Biochemist: How does a small helical binder grip a surface where greasy side chains lie among charged ones? This site, on a STAS/SEC14 domain-containing protein from Planococcaceae, mixes leucine, isoleucine and methionine with several carboxylates, a lysine and an asparagine.

The target is: MLSIVPSKDVETIAIEFEGAVTHEDAMKVDKIIQDKYVDKGQFNIYAIISEEKGASFEGLEESMRMHTEAWDHFHKFAVISSNHGEEQLVEMKRLLPNIEVKYFTLDEMNDAWEWIQE

The starting minibinder, 85 residues long, is: SEKEKEIFIELLKKMKEVFPPLSDAVDFVEALVNGGDKVEDYLDKLKEIVEKQMKTEKYKNNEEAIEFKEEFDKTYEKLKKMANQ

Here is the predicted structure of the unmutated complex.
Amino acid sequence: MLSIVPSKDVETIAIEFEGAVTHEDAMKVDKIIQDKYVDKGQFNIYAIISEEKGASFEGLEESMRMHTEAWDHFHKFAVISSNHGEEQLVEMKRLLPNIEVKYFTLDEMNDAWEWIQE
Amino acid sequence: SEKEKEIFIELLKKMKEVFPPLSDAVDFVEALVNGGDKVEDYLDKLKEIVEKQMKTEKYKNNEEAIEFKEEFDKTYEKLKKMANQ
């Protein structure tokens, strides 16, 4: 399940999710991109993963394949998680090789915002 | 309960004042609890975070942080007992 949370940056989509990003979840993110960012240059995602196991980005990967033009503007991906999900990002980096990705723990949320805004 | 929530949110406000680098984490947890999440789902995570801060050079001998840690531990036990009722 995916929820939109308050963002500190107009160019950054802040989201929270548990476990797998489903197709339904990805449609929410895709709608925000289409509504706010399709004509606006680069955007970022600040994602908080609240479940300790098995973050999965399959739904987002499907959206990236289907909507390549919109997702080509995706610049920085800050991932807030208690577990490293680096193997879960291999496909995303293959689809979007110029994306910058960085993992942060919950207590590093301020550092993640600083990194996004660099 | 509403009382548990009030106690917890007051603790979060103090936590943010004592540990400014945790401000976004605190604000996130507060928003989730105000949105309906249970206080007990976050107590252990916050305890771990506070203990991590108290091990750092910046806070381990800081009088305000030490005083907060004592209050945190008392409030933690109180909220744990209330959640088991």
């Amino acid at each position: 399940m995916l929820s939109i949370v308050p963002s500190k940056d107009v160019e950054t989509i802040a989201i929270e999710f548990e476990g797998a990003v489903t197709h339904e979840d990805a449609m929410k993110v895709d709608k925000i991109i289409q509504d706010k960012y399709v004509d606006k240059g680069q955007f970022n995602i600040y994602a908080i993963i609240s479940e300790e196991k098995g973050a999965s980005f399959e739904g987002l990967e499907e959206s990236m394949r289907m909507h390549t033009e919109a997702w080509d503007h995706f610049h920085k991906f800050a991932v807030i998680s208690s577990n490293h999900g680096e193997e879960q990002l291999v496909e995303m980096k293959r689809l979007l090789p110029n994306i910058e990705v960085k993992y942060f723990t919950l207590d590093e949320m301020n550092d993640a915002w600083e990194w996004i805004q660099e | 309960s509403e009382k548990e929530k009030e106690i917890f949110i007051e603790l979060l406000k103090k936590m943010k004042e004592v540990f400014p680098p945790l401000s976004d984490a605190v604000d996130f947890v507060e928003a989730l609890v105000n949105g309906g999440d249970k206080v007990e789902d976050y107590l252990d995570k916050l305890k771990e975070i506070v203990e991590k801060q108290m091990k750092t050079e910046k806070y381990k001998n800081n009088e305000e942080a030490i005083e907060f840690k004592e209050e945190f531990d008392k409030t933690y036990e109180k909220l744990k007992k209330m959640a088991n009722q």

Structural biologist: Burying polar groups costs them their water, so a binder has to offer partners in return. The target's Ile48, Leu106 and Met109 form the hydrophobic patch, with Lys8, Glu16, Asp107 and Asn110 around it. Every structure and binding effect we discuss is a computational prediction, not a measurement. Each design is compared with the baseline, the best one so far.

Biochemist: Binder Pro21 sits in a loop and only grazes target Asp107 and Asn110. True or false: Pro21Thr weakens binding.

Structural biologist: False. Predicted binding is stronger, and Thr21 enters the baseline. It grazes the same two residues, so contacts don't explain the gain. Removing proline's ring may let the loop settle more comfortably.

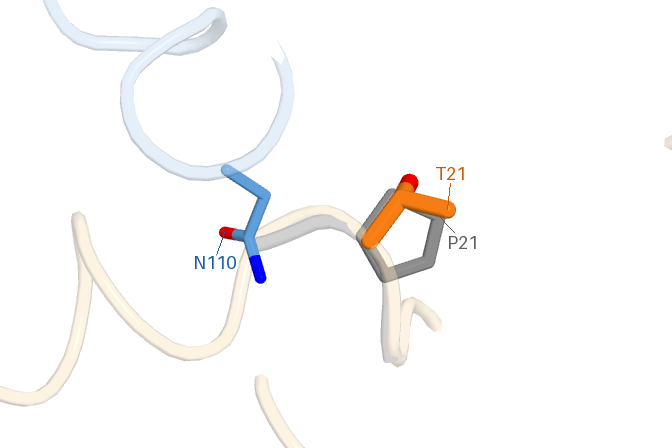
Pro21Thr near target Asn110, with the old side chain gray, the new one orange and target residues blue. Here and below, any dashes link polar atoms that lie close in one sampled model; the discussion ignores those that don't recur across predictions.

Biochemist: Binder Asp24, in helix 2, forms a salt bridge with target Lys8, rests against Met109 and hydrogen-bonds to Asn110. How does Asp24Phe compare with the baseline?

Structural biologist: It is predicted to bind more weakly, so Asp24 stays. The ring meets target Tyr46 and Trp113, and the binder shifts. Its Asp27 now pairs with Lys8, but Leu22, Ser23 and Ala25 lose their original contacts, apparently a poor trade.

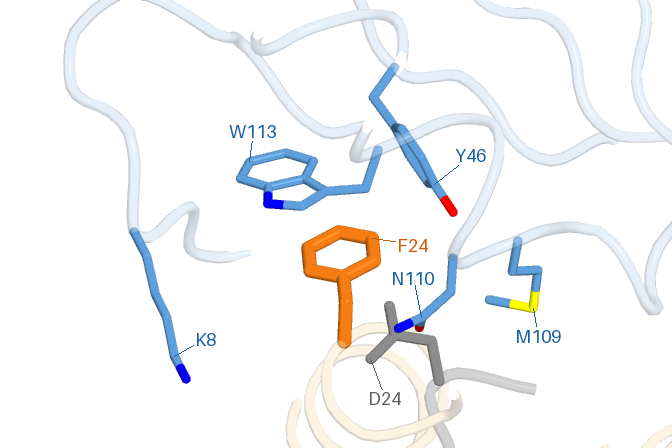
Asp24Phe with target Lys8, Tyr46, Met109, Asn110 and Trp113.

Biochemist: In the binder's loop, Leu22 lies against target Asp107. Can Leu22Ser out-bind the baseline?

Structural biologist: No, the prediction falls far short, with no reliable bound arrangement. Small, polar serine probably lacks the bulk that seats this loop.

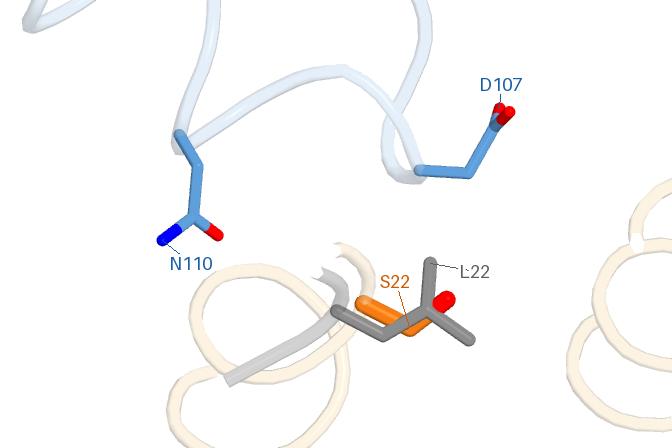
Leu22Ser overlaid on the earlier design's pose, with target Asp107 and Asn110.

Biochemist: Ser23, in the binder's helix 2, hydrogen-bonds to target Asn110. True or false: Ser23Leu makes a weaker binder.

Structural biologist: True, far weaker in the prediction, and its placement becomes uncertain. Leucine has no hydroxyl, so losing that hydrogen bond is a likely cause.

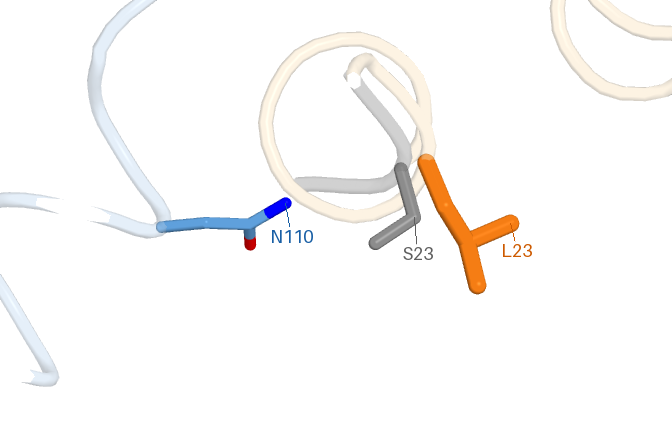
Ser23Leu beside target Asn110.

Biochemist: Back to binder Leu22 and its contact with target Asp107. Describe how Leu22Asn binds relative to the baseline.

Structural biologist: Much more weakly, by prediction, and without a dependable pose. Asparagine is closer to leucine in size than serine is, which suggests that hydrophobic character matters too.

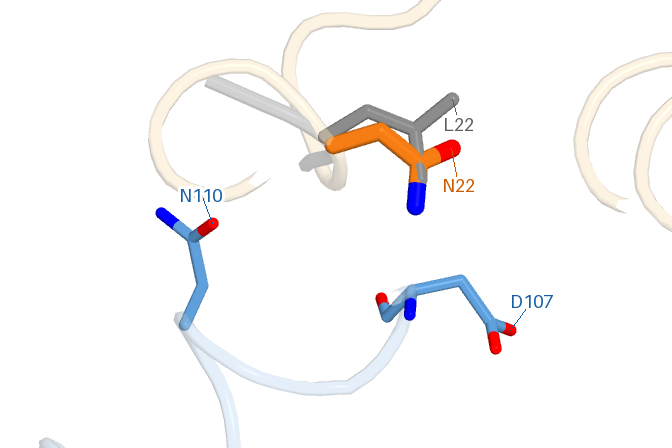
Leu22Asn overlaid on the earlier design's pose, with target Asp107 and Asn110.

Biochemist: Binder Ala25, in helix 2, touches target Leu106. Can Ala25Val beat the baseline?

Structural biologist: No, its computed binding is far weaker, and it finds no convincing position. Valine branches close to the backbone and may crowd a space suited to a methyl group.

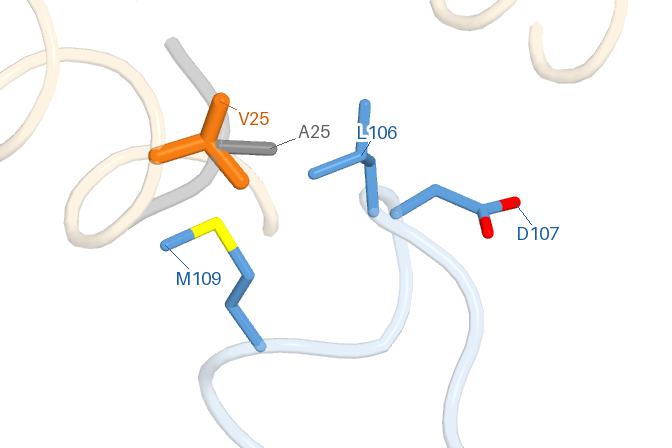
Ala25Val with target Leu106, Asp107 and Met109.

Biochemist: True or false: Leu22Ala, which trims the binder side chain lying against target Asp107, weakens binding.

Structural biologist: True. The predicted loss is large, again with no trustworthy pose. Alanine is nonpolar but short, so all three replacements point to a need for hydrophobic bulk. Leu22 stays.

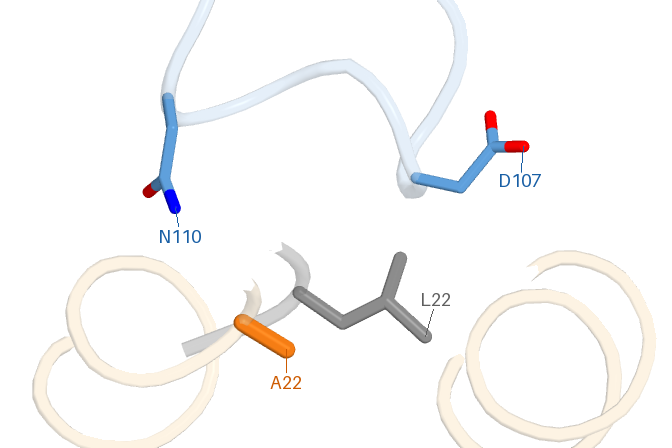
Leu22Ala with target Asp107 and Asn110.

Biochemist: Lys52, in the binder's helix 3, makes a salt bridge with target Asp107. How does Lys52Arg compare?

Structural biologist: It is expected to bind far more weakly than the baseline, and the complex is poorly defined. Positive charge alone seems insufficient; arginine's broader, longer side chain may not fit where lysine does.

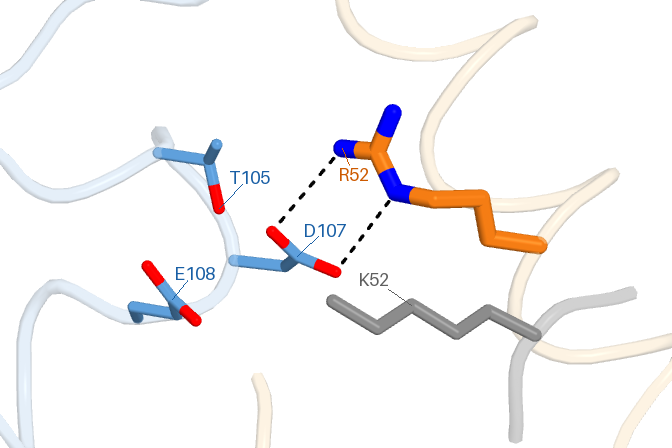
Lys52Arg with target Thr105, Asp107 and Glu108.

Biochemist: Binder Glu63, in helix 4, has no lasting contact with the target. Can Glu63Pro out-bind the baseline?

Structural biologist: Yes, it is predicted to, and Pro63 is carried forward with Thr21. Proline makes no steady contact either, so the interface offers no explanation. It might stiffen the binder's backbone locally.

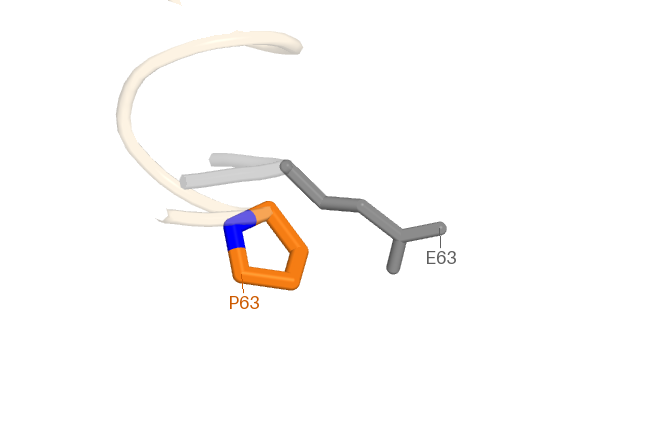
Glu63Pro, with no target residue close enough to be drawn.

Biochemist: Binder Thr21 only brushes target Asp107 and Asn110. True or false: the reversal Thr21Pro, with Pro63 present, weakens binding.

Structural biologist: True. Modelled binding drops sharply and the pose becomes unreliable, so Thr21 stays. Both directions of this swap disfavor proline, plausibly through the shape of the loop.

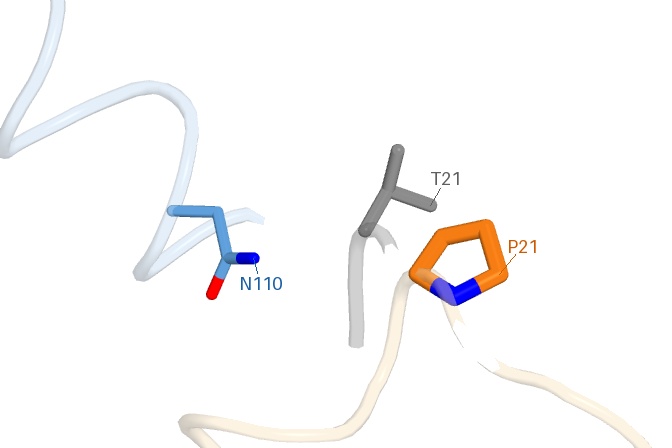
Thr21Pro near target Asn110.

Biochemist: Phe28, in the binder's helix 2, presses against target Glu16, Ile48, Leu106 and Met109. Describe Phe28Tyr against the baseline.

Structural biologist: It is predicted to bind more tightly and becomes the baseline. The ring keeps those contacts while its hydroxyl hydrogen-bonds to Glu16. Tyrosine seems well suited to the boundary between a greasy patch and a carboxylate.

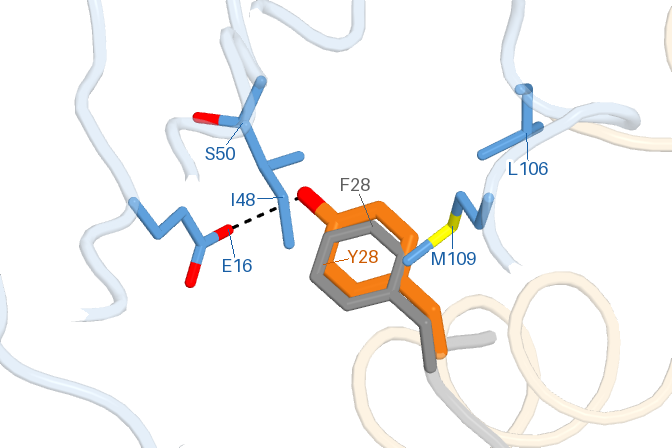
Phe28Tyr with target Glu16, Ile48, Ser50, Leu106 and Met109.

Biochemist: Binder Thr21 skims target Asp107 and Asn110, while Leu32, in helix 2, hardly reaches target Glu16. Can Thr21His + Leu32Arg outdo the baseline?

Structural biologist: Yes, computed binding improves, and both substitutions are kept. Arg32 forms salt bridges with target Glu16 and Glu18, His21 just brushes Asn110, and binder Asp24 gains a hydrogen bond to Asn110. Charge pairing is a plausible contributor, but neither substitution appears alone, so the credit belongs to the pair.

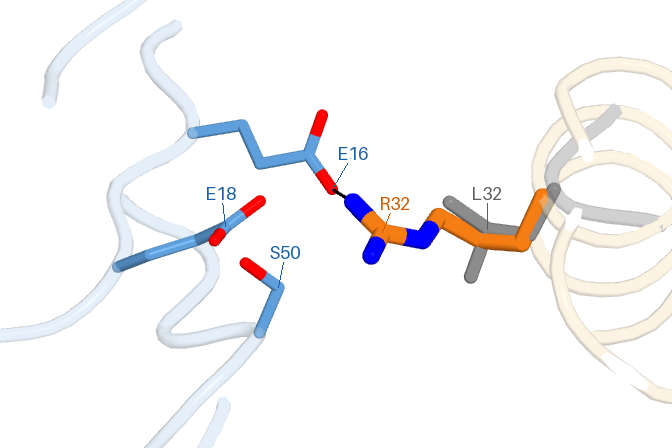
Leu32Arg with target Glu16, Glu18 and Ser50.

Biochemist: Binder Lys45, in helix 3, leans on target Leu106. True or false: Lys45Val weakens binding.

Structural biologist: False; predicted binding barely shifts, and the baseline keeps Lys45. Valine also touches Leu106, so this contact probably doesn't depend on charge.

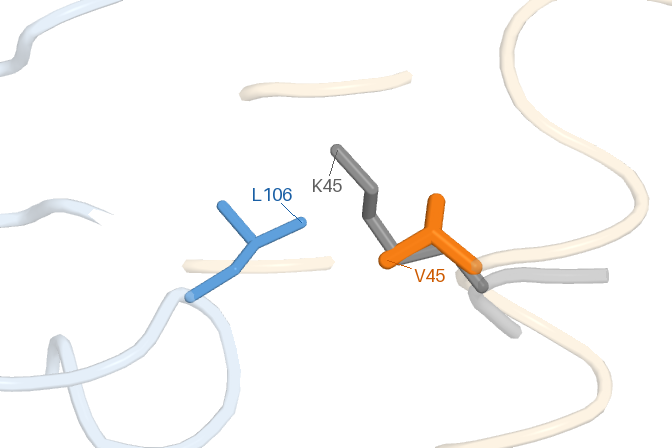
Lys45Val beside target Leu106.

Biochemist: Return to binder Ala25, against target Leu106. How does Ala25Trp bind compared with the baseline?

Structural biologist: Far more weakly, according to the prediction. Tryptophan reaches target Leu106 and Met109, but binder Tyr28 loses its hold on Leu106. The large ring appears to compete with its neighbor one helical turn away.

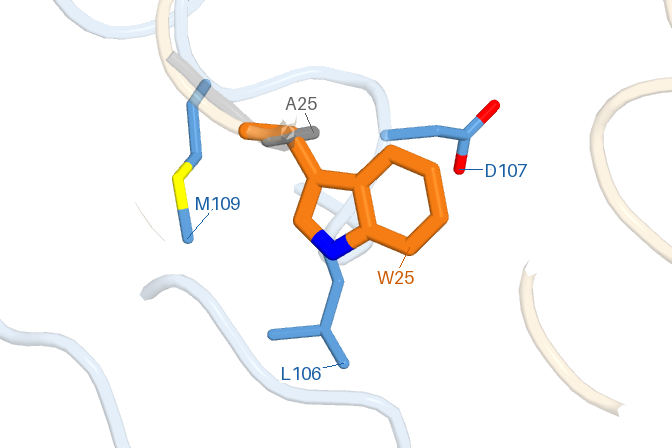
Ala25Trp with target Leu106, Asp107 and Met109.

Biochemist: Binder Asp24 engages target Lys8, Met109 and Asn110, and Ile49, in helix 3, rests on target Asp107. Can Asp24His + Ile49His out-bind the baseline?

Structural biologist: No, it is predicted to fall far short. With no credible pose and two substitutions together, this design can't tell us which is responsible.

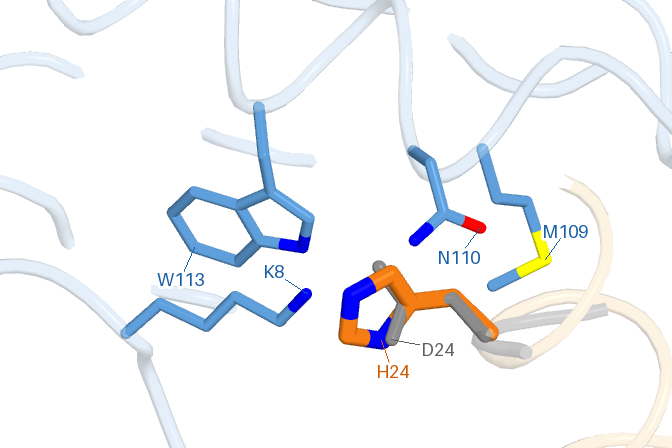
Asp24His overlaid on the earlier design's pose, with target Lys8, Met109, Asn110 and Trp113.

Biochemist: True or false: Asp24His alone, replacing the binder's partner for target Lys8 and Asn110, weakens binding.

Structural biologist: True, by a wide predicted margin. Histidine touches target Lys8, Met109, Asn110 and Trp113 and keeps the backbone hydrogen bond to Asn110, but the salt bridge and the other hydrogen bond disappear. Those losses probably explain the drop. The separate effect of Ile49His remains unknown.

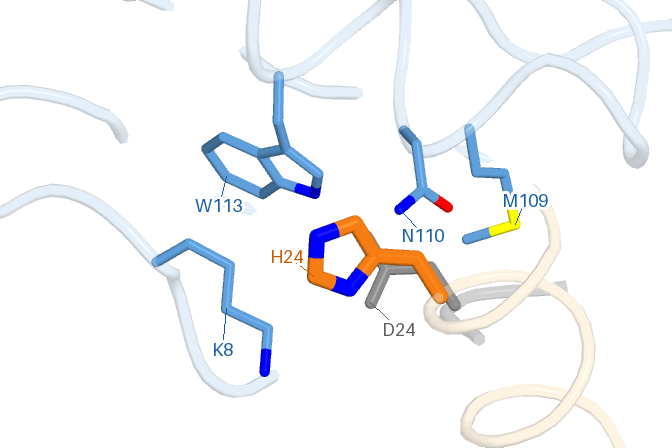
Asp24His with target Lys8, Met109, Asn110 and Trp113.

Biochemist: Describe Asp24Phe on the current baseline, where that aspartate still pairs with target Lys8 and Asn110.

Structural biologist: Its modelled binding is far weaker. This time phenylalanine makes the same contacts as histidine and forfeits the same polar bonds. Reaching target Trp113 seems a poor substitute for having a carboxylate, so Asp24 remains.

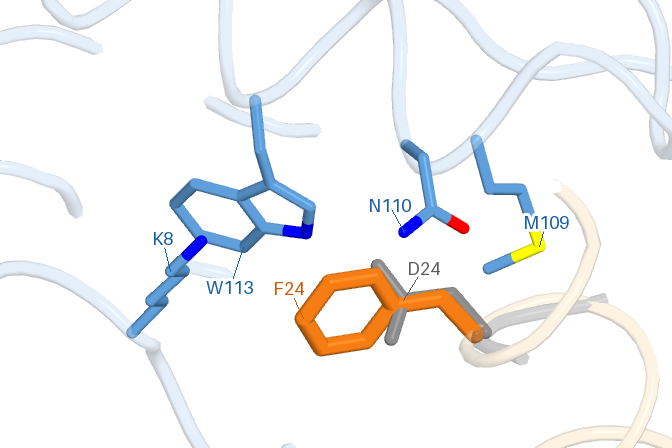
Asp24Phe with target Lys8, Met109, Asn110 and Trp113.

Biochemist: Can Ala25Ile, at the binder's methyl contact with target Leu106, beat the baseline?

Structural biologist: No, it is expected to bind more weakly. Isoleucine contacts target Leu106 and Met109 and, as with tryptophan, binder Tyr28 loses touch with Leu106. Crowding could account for all three replacements here, although the penalty doesn't simply follow size.

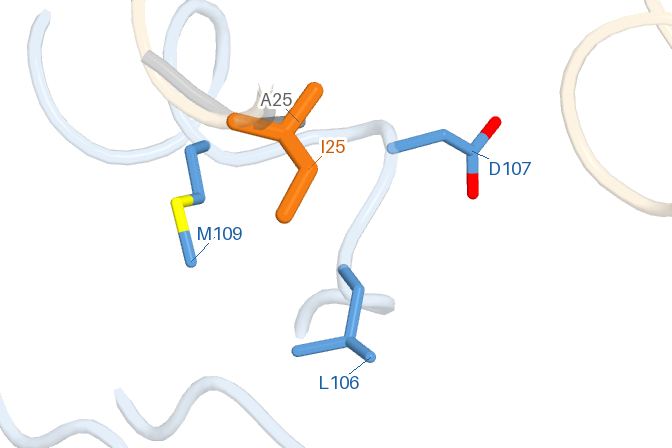
Ala25Ile with target Leu106, Asp107 and Met109.

Biochemist: Binder Lys45 still lies against target Leu106. True or false: Lys45Gln makes a weaker binder.

Structural biologist: False; computed binding is about the same, and Lys45 stays. Glutamine maintains the Leu106 contact, as valine does, suggesting that quite different side chains can supply it.

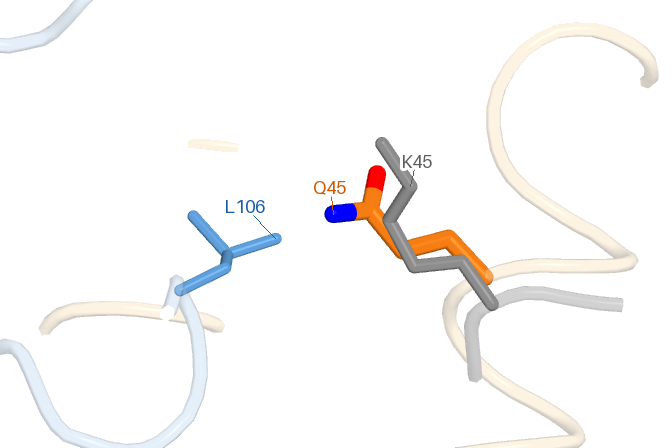
Lys45Gln beside target Leu106.

Biochemist: Which design comes out best overall?

Structural biologist: The one carrying Pro21His + Phe28Tyr + Leu32Arg + Glu63Pro relative to the start. It is predicted to bind far better than the starting design, and its interface is modelled with confidence.

Its sequence is: SEKEKEIFIELLKKMKEVFPHLSDAVDYVEARVNGGDKVEDYLDKLKEIVEKQMKTEKYKNNPEAIEFKEEFDKTYEKLKKMANQ

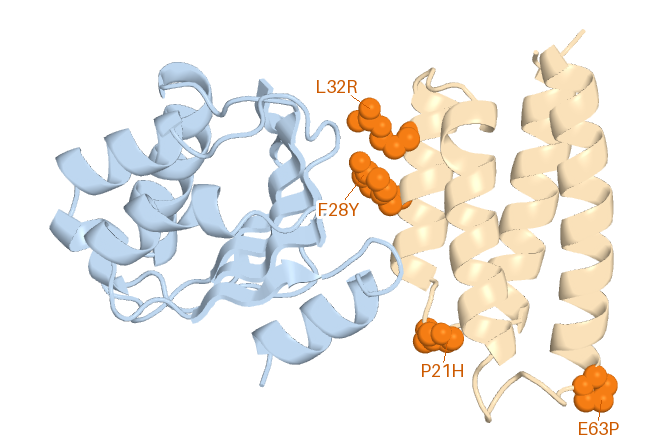
The whole final complex, with the target pale blue, the binder pale orange and the side chains that differ from the start as orange spheres.

Biochemist: So what does this target want from a binder?

Structural biologist: The predictions favor an interface built around helix 2 and the loop before it. They call for hydrophobic bulk at binder position 22, a serine at 23 to hydrogen-bond with target Asn110, and an aspartate at 24 to serve both Lys8 and Asn110. A small alanine at 25 appears to leave room for Tyr28, which covers the target's hydrophobic patch and bonds to Glu16. Arg32 complements target Glu16 and Glu18, though its benefit is seen only together with His21.

On helix 3, they favor Lys52 opposite target Asp107, with Ile49 packed alongside, while position 45 accepts lysine, valine or glutamine. Proline is favored at 63, away from the target, but disfavored at 21. The other things to avoid are small or polar residues at 22, leucine at 23, aromatic rings at 24, larger side chains at 25 and arginine at 52. On this surface, the predictions favor giving the target's polar groups partners while leaving the existing packing undisturbed.